Q: The target is an LpdD-like chaperone-like domain-containing protein from Bacillales.

Target sequence: MSGIEIDIRRVSMGRDVVFIVTGGTAHLGAAAVACGEDGRIVHASAWKLPGHREEELAAELAAMAALSLGRTVAVLAGIHLDRPTRLEIEEAVAAARSRMRQALDEFSC

Starting minibinder: MEEERIERERKEAIEEMKALIRRLSKLEKRAEEKGKEEIRKGARFFKAILRIFVRSVKENPEETSKYVKDVSIVVDILRQVAKRLERLFNQ

Modelled complex:
Amino acid sequence: MSGIEIDIRRVSMGRDVVFIVTGGTAHLGAAAVACGEDGRIVHASAWKLPGHREEELAAELAAMAALSLGRTVAVLAGIHLDRPTRLEIEEAVAAARSRMRQALDEFSC
Amino acid sequence: MEEERIERERKEAIEEMKALIRRLSKLEKRAEEKGKEEIRKGARFFKAILRIFVRSVKENPEETSKYVKDVSIVVDILRQVAKRLERLFNQ
Repeated sequence: MSGIEIDIRRVSMGRDVVFIVTGGTAHLGAAAVACGEDGRIVHASAWKLPGHREEELAAELAAMAALSLGRTVAVLAGIHLDRPTRLEIEEAVAAARSRMRQALDEFSC
Repeated sequence: MEEERIERERKEAIEEMKALIRRLSKLEKRAEEKGKEEIRKGARFFKAILRIFVRSVKENPEETSKYVKDVSIVVDILRQVAKRLERLFNQ
């Protein structure tokens, strides 16, 4: 692989779920919340710190998880890549999607 | 019993989140007054998240008792977010 490692940690907040998504030097750069109900998203919002670009990824991951779990999901994302190429960004996004799918497959307890 | 310690930790987490809501409300107001729109939006966004979590933790004590340490982890992260938004505000 290209050396881009994405980690996702699941954390429970009552009935809500938080996923902490990190890669590289982990500082929070973006966050998103999505509420899943009856197979659809009934609420979604996102935010980024100035100078960060993870907002779209955080929102995508939150929506994916909220649809899968039927719950309120927050994603706290901190992915720092040192001057990445476009390909490296695409690989990081793909890795994040893959790790989220894996985490959701492991969630059913 | 362990149940009493877990309930104390749950109540402490709720109070910490409420304190963060107050802290972010102050920041939201100050950011609005200074025209720092990105910081205002961030304060408002995380305040809304904290309100959702306070409700979920208060209304679901049994689910929360299984994961009370996880709640503390999230609260610590959100405290650091509040601190970072305040640092950006003061630049």

A: All structures and outcomes here are computed predictions about the interface, not measurements.

Q: The binder's Ser56 hydrogen-bonds to the backbone of target Met13 and Arg15. What does S56G do?

A: Predicted binding is reduced. Glycine only grazes target Met13, Gly14 and Asp16. The missing hydroxyl probably costs those bonds, and glycine may also loosen the helix.

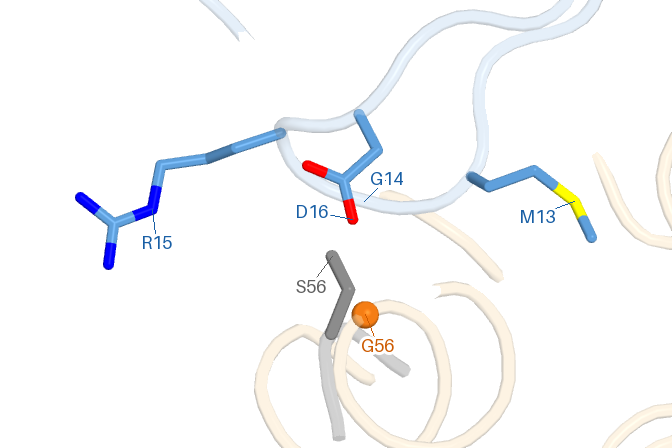
S56G beside target Met13, Gly14, Arg15 and Asp16, with the old side chain gray, the new orange and target residues blue. These views use one predicted model apiece and draw its polar contacts as dashes; the description keeps to bonds found in a majority of the models.

Q: What about F46L? Binder Phe46 rests against target Leu28, Ala31 and Trp47.

A: The calculation disfavors it. Leucine keeps no consistent contact, apparently being too short to span the surface the ring covers.

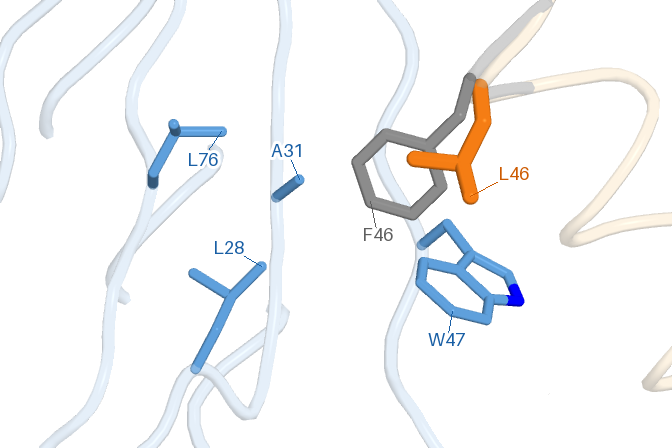
F46L with target Leu28, Ala31, Trp47 and Leu76.

Q: F45H/F46R also replaces the neighboring ring, which covers target Ala31, Ala32, Val33, Ser45, Ala46 and Trp47. How does it fare?

A: The modelled interface deteriorates sharply, and the binder cannot be placed reliably. Polar and charged groups probably suit this largely nonpolar patch poorly.

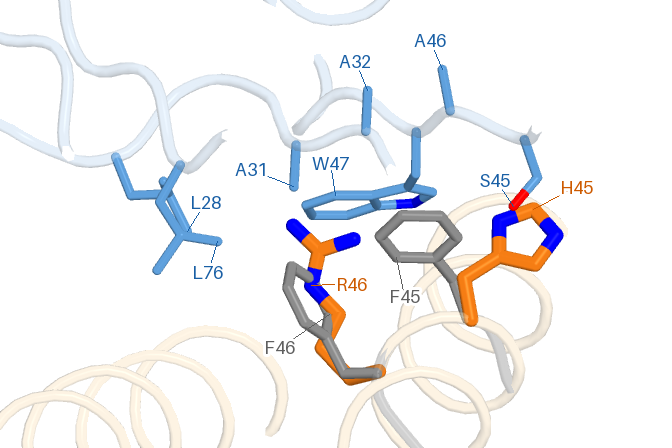
F45H/F46R overlaid on the baseline pose, with target residues including Leu28, Ala31 and Trp47.

Q: And E38Y/S56N/N60Y/L85Y? Besides Ser56, this replaces binder Glu38, which meets target Trp47 and Pro50, Asn60, which hydrogen-bonds to target Arg15, and Leu85, which touches target Trp47.

A: This mutant is strongly disfavored. Binder Asn56 bonds to target Asp16 instead of the backbone, and Tyr60 leans on target Arg15 without a hydrogen bond. Both other tyrosines reach target Leu49. The lost bonds may outweigh the added packing, but no change is isolated.

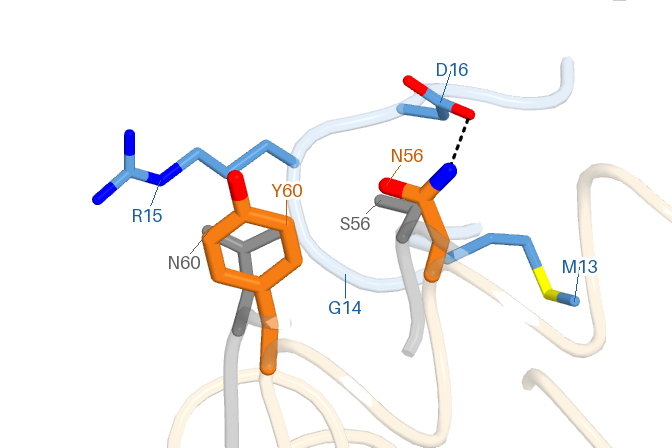
S56N and N60Y near target Met13, Gly14, Arg15 and Asp16.

Q: In the binder, Lys41 grazes target Trp47, Phe53 and Val74 share target Met13 and Val18, and Arg84 bonds to target Leu28's backbone. What follows from K41L/F53V/V74L/R84K?

A: Predicted binding is greatly reduced. The binder shifts, Val53 and Leu74 both miss target Met13, and Lys84 lacks the backbone bond. Resizing the central side chains plausibly spoils their fit against the target's strands.

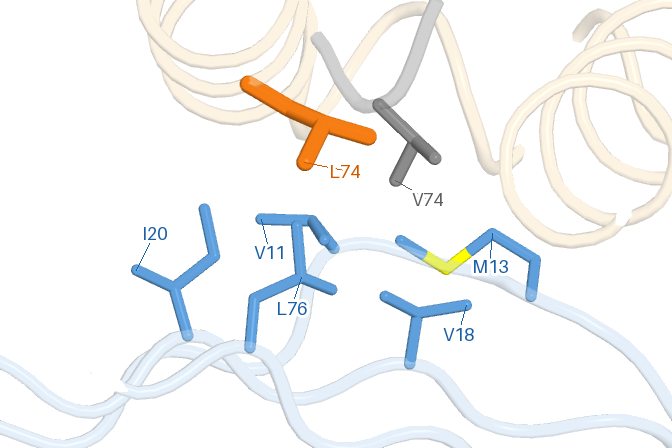
V74L with target Val11, Met13, Val18, Ile20 and Leu76.

Q: F46I/N60R/E63P/V81M changes binder Phe46 and Asn60, along with Glu63, near target Gly14 and Arg15, and Val81, on target Leu28. What happens?

A: It is expected to hurt considerably. In a shifted pose, Ile46 retains only target Trp47 and Arg60 leaves target Arg15, although Met81 adds contact with that tryptophan. Losing the ring and the hold on the target's loop may both contribute.

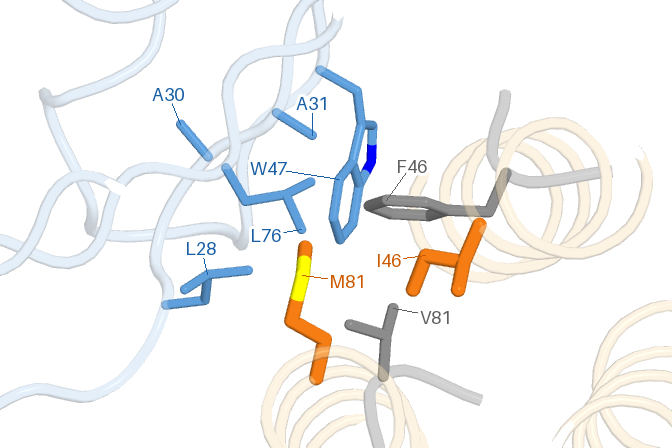
V81M and F46I with target Leu28, Ala30, Ala31, Trp47 and Leu76.

Q: How about I52L/L88E? Binder Ile52 skims target Asp16 and Thr72, and Leu88 skims target Leu49.

A: The modelled interface deteriorates. Leu52 stays marginal, and Glu88 has no lasting partner. A charge may be unwelcome near the target's leucine, but such faint contacts explain little.

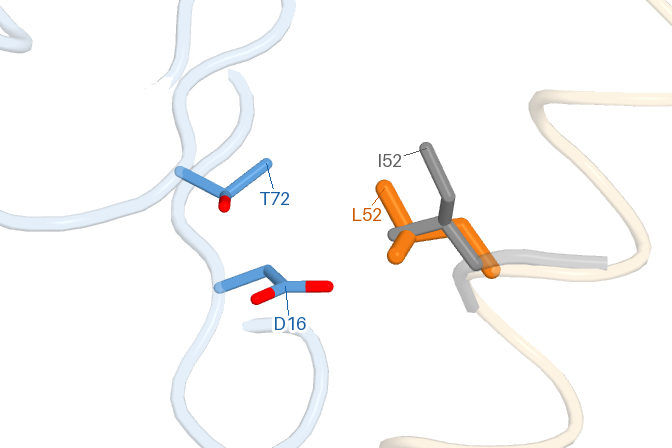
I52L beside target Asp16 and Thr72.

Q: Binder Glu3 has no regular target contact, and Ile73 just reaches target Arg9 and Ile20. Does E3F/I73V matter?

A: Predicted binding is essentially unchanged, so the starting design remains the baseline. Val73 lies against target Arg9, and binder Asp70 forms a salt bridge with that arginine, without evident benefit.

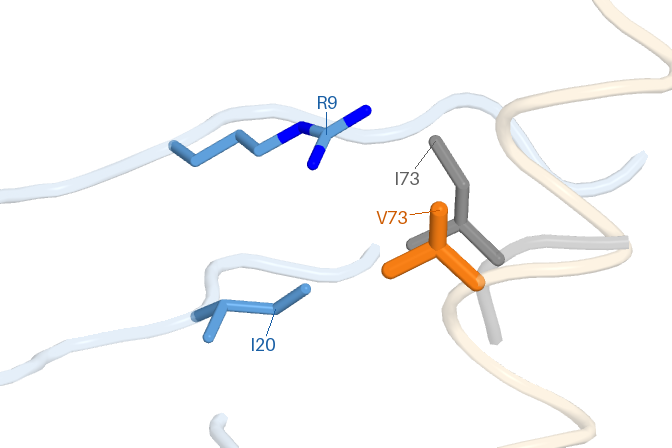
I73V beside target Arg9 and Ile20.

Q: And E12Q, at a binder glutamate with no persistent target contact?

A: The calculation is about neutral, and the change is not kept. Glutamine likewise stays off the target, which probably explains why the charge matters little.

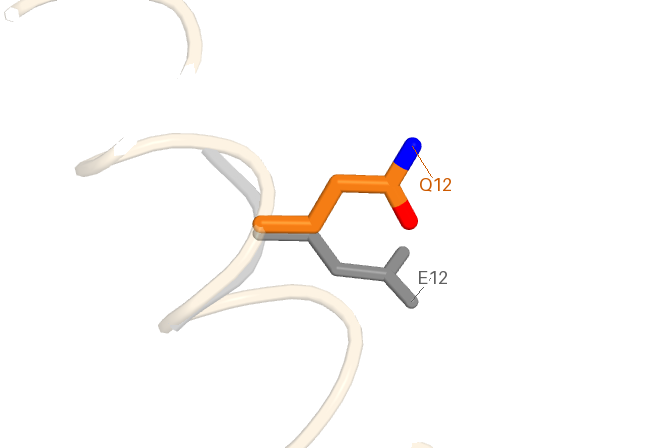
E12Q, with no target residue near enough to draw.

Q: What does F45Y/I52L/S56A/E63D do? It alters the binder's broadly packed Phe45, hydrogen-bonding Ser56, and peripheral Ile52 and Glu63.

A: It is heavily disfavored, with no dependable binding arrangement. Adding a hydroxyl at a nonpolar patch while removing one that bonds to the target could be responsible, though the effects cannot be separated.

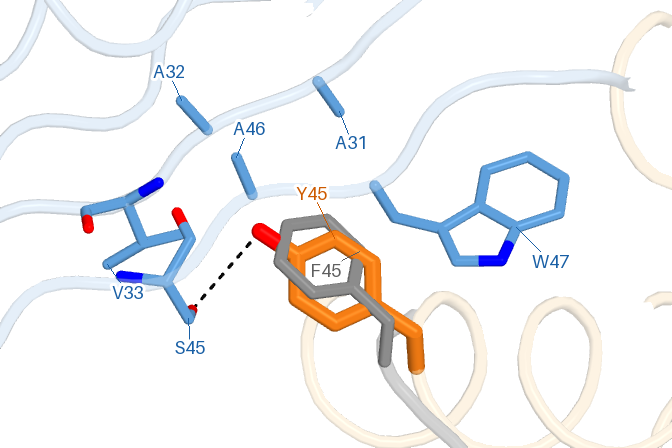
F45Y with target Ala31, Ala32, Val33, Ser45, Ala46 and Trp47.

Q: Binder Ile49 has no stable partner, while Val71 touches target Met13. What comes of I49L/V71I?

A: Predicted binding is improved, and this becomes the baseline. Binder Leu49 reaches target Val33, and Ile71 stays on target Met13. Binder Phe53 also gains target Ala74, and Asp70 forms a salt bridge with target Arg9. Fuller hydrophobic packing is a likely reason, with neither change creditable alone.

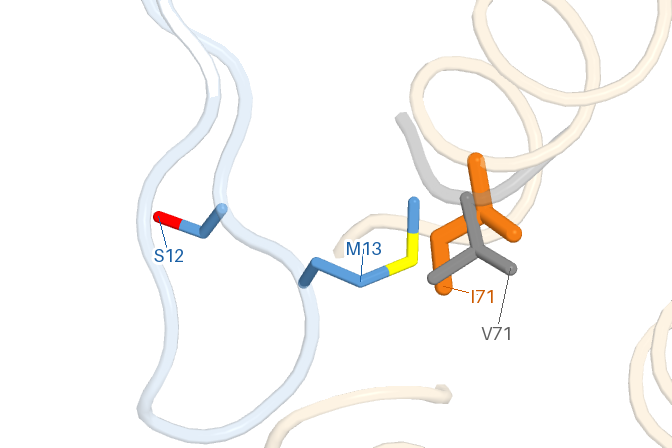
V71I beside target Ser12 and Met13.

Q: Now binder Glu38 touches target Pro50, Leu49 target Val33, Glu63 target Gly14, and Val74 target Val11, Met13 and Val18. What about E38R/L49F/E63D/V74Y?

A: The modelled interface deteriorates severely, leaving the binder's position uncertain. Two aromatic rings may be too bulky where smaller aliphatic side chains fit.

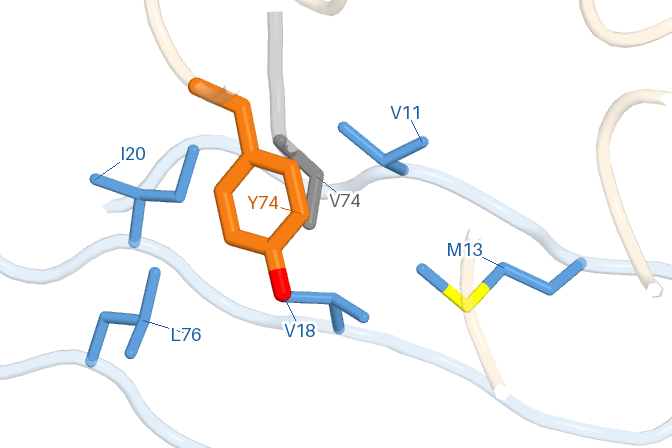
V74Y with target Val11, Met13, Val18, Ile20 and Leu76.

Q: And V81F, replacing the valine on target Leu28?

A: Predicted binding stays about level, so valine remains. The ring touches target Leu28, Gly29 and Trp47. There seems to be room here, but the extra contact brings no clear gain.

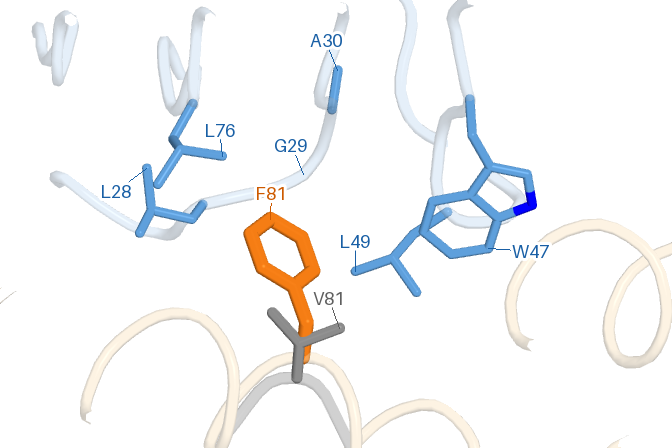
V81F with target residues including Leu28, Gly29 and Trp47.

Q: F53Y/V74E changes two binder residues that share target Met13 and Val18. What is the result?

A: It is expected to hurt greatly, and no trustworthy placement emerges. Burying a hydroxyl and a carboxylate against nonpolar side chains would probably strip them of water without offering replacement partners.

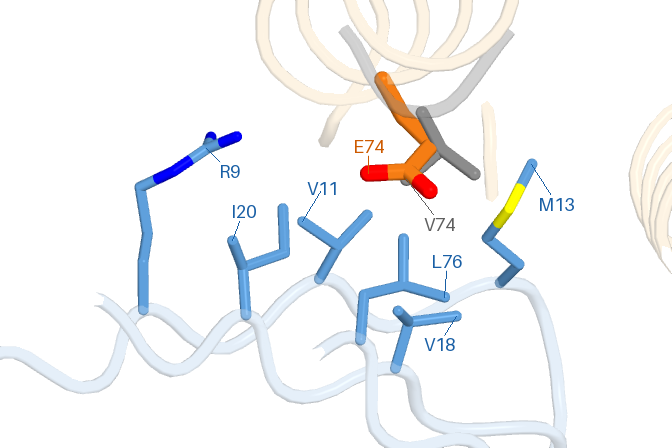
V74E with target residues including Val11, Met13, Val18 and Ile20.

Q: Binder Val57 also sits against target Met13. How does V57L fare?

A: The calculation favors it, and it joins the baseline. Leucine keeps that contact, and binder Met17 returns to target Met13, while binder Leu85 loses target Trp47. The longer side chain may enclose the methionine better, and leucine generally suits helices better than valine.

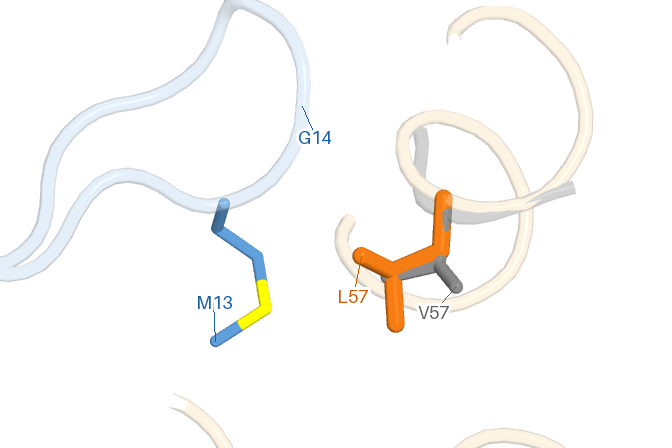
V57L beside target Met13 and Gly14.

Q: What about K41E/F45M/L49Q/F53H? Binder Lys41 brushes target Trp47, while the other three cover target strand residues including Ala31, Val33 and Val18.

A: Predicted binding falls steeply, and the complex cannot be modelled with confidence. Replacing two phenyl rings and adding polarity probably dismantles much of the hydrophobic face.

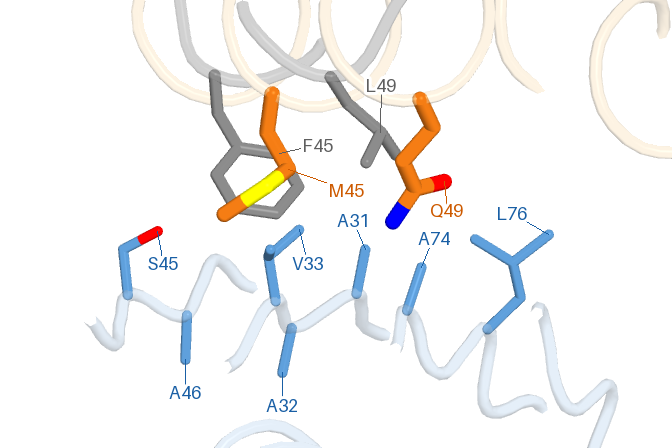
F45M and L49Q with target residues including Ala31, Val33 and Ala46.

Q: Binder Phe53 contacts target Met13, Val18 and Ala74, and Glu63 contacts target Gly14 and Arg15. What does F53L/E63K do?

A: This mutant is disfavored. Leu53 loses target Ala74 and Lys63 makes no sustained contact, although binder Ser56 gains a hydrogen bond to target Asp16. Shorter reach, or a positive charge near target Arg15, could explain it.

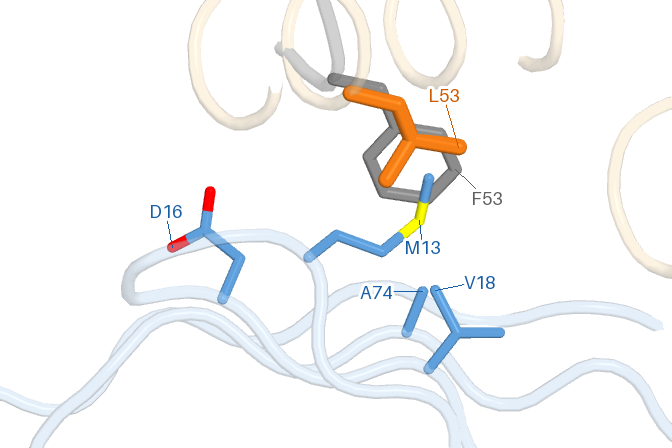
F53L with target Met13, Asp16, Val18 and Ala74.

Q: And E3F/S65R/Y67H/L88M? Binder Glu3 and Ser65 lack regular contacts, Tyr67 lies on target Ser12, and Leu88 grazes target Leu49.

A: The modelled interface improves, and all four changes are kept. Met88 now packs against target Leu49, His67 retains target Ser12, and Phe3 and Arg65 stay off the target. Methionine's flexible reach may help, but its share is not isolated.

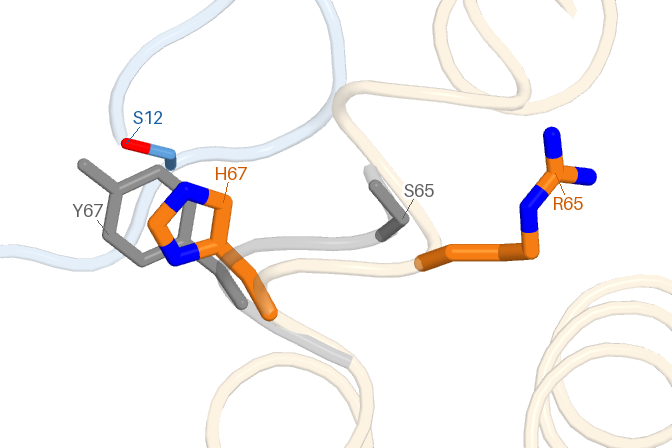
Y67H and S65R with target Ser12.

Q: Which design comes out best overall?

A: The one carrying E3F/I49L/V57L/S65R/Y67H/V71I/L88M. Its predicted binding is far better than at the start, and its interface is confidently modelled.

Its sequence: MEFERIERERKEAIEEMKALIRRLSKLEKRAEEKGKEEIRKGARFFKALLRIFVRSLKENPEETRKHVKDISIVVDILRQVAKRLERMFNQ

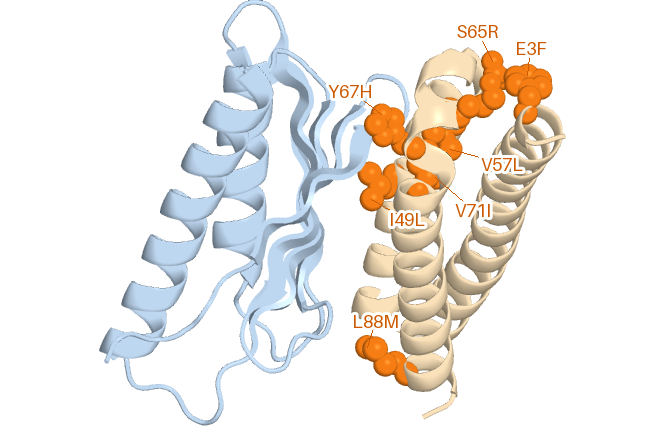
The final complex, with the target pale blue, the binder pale orange and side chains that differ from the start as orange spheres.

Q: What does this target want from a binder?

A: The predictions favor a hydrophobic face, built mainly from the second and third helices, laid across the target's strands. Phenylalanine is preferred at binder positions 45 and 46, against target Ala31 and Trp47, and at 53, against target Met13, Val18 and Ala74. Aliphatic residues fill in around them: binder Leu49 on target Val33, and binder Leu57, Ile71 and a compact Val74 around target Met13.

At the edges, they favor binder Ser56 bonding to the target's backbone and Asn60 beside target Arg15. The best model also pairs binder Asp70 with target Arg9 and Met88 with target Leu49, while binder position 81 accepts valine or phenylalanine.

They argue against shrinking the three central rings, removing the Ser56 hydroxyl, crowding positions 49 and 74, or placing polar groups in the hydrophobic face, although much of that evidence comes from mutants with several changes.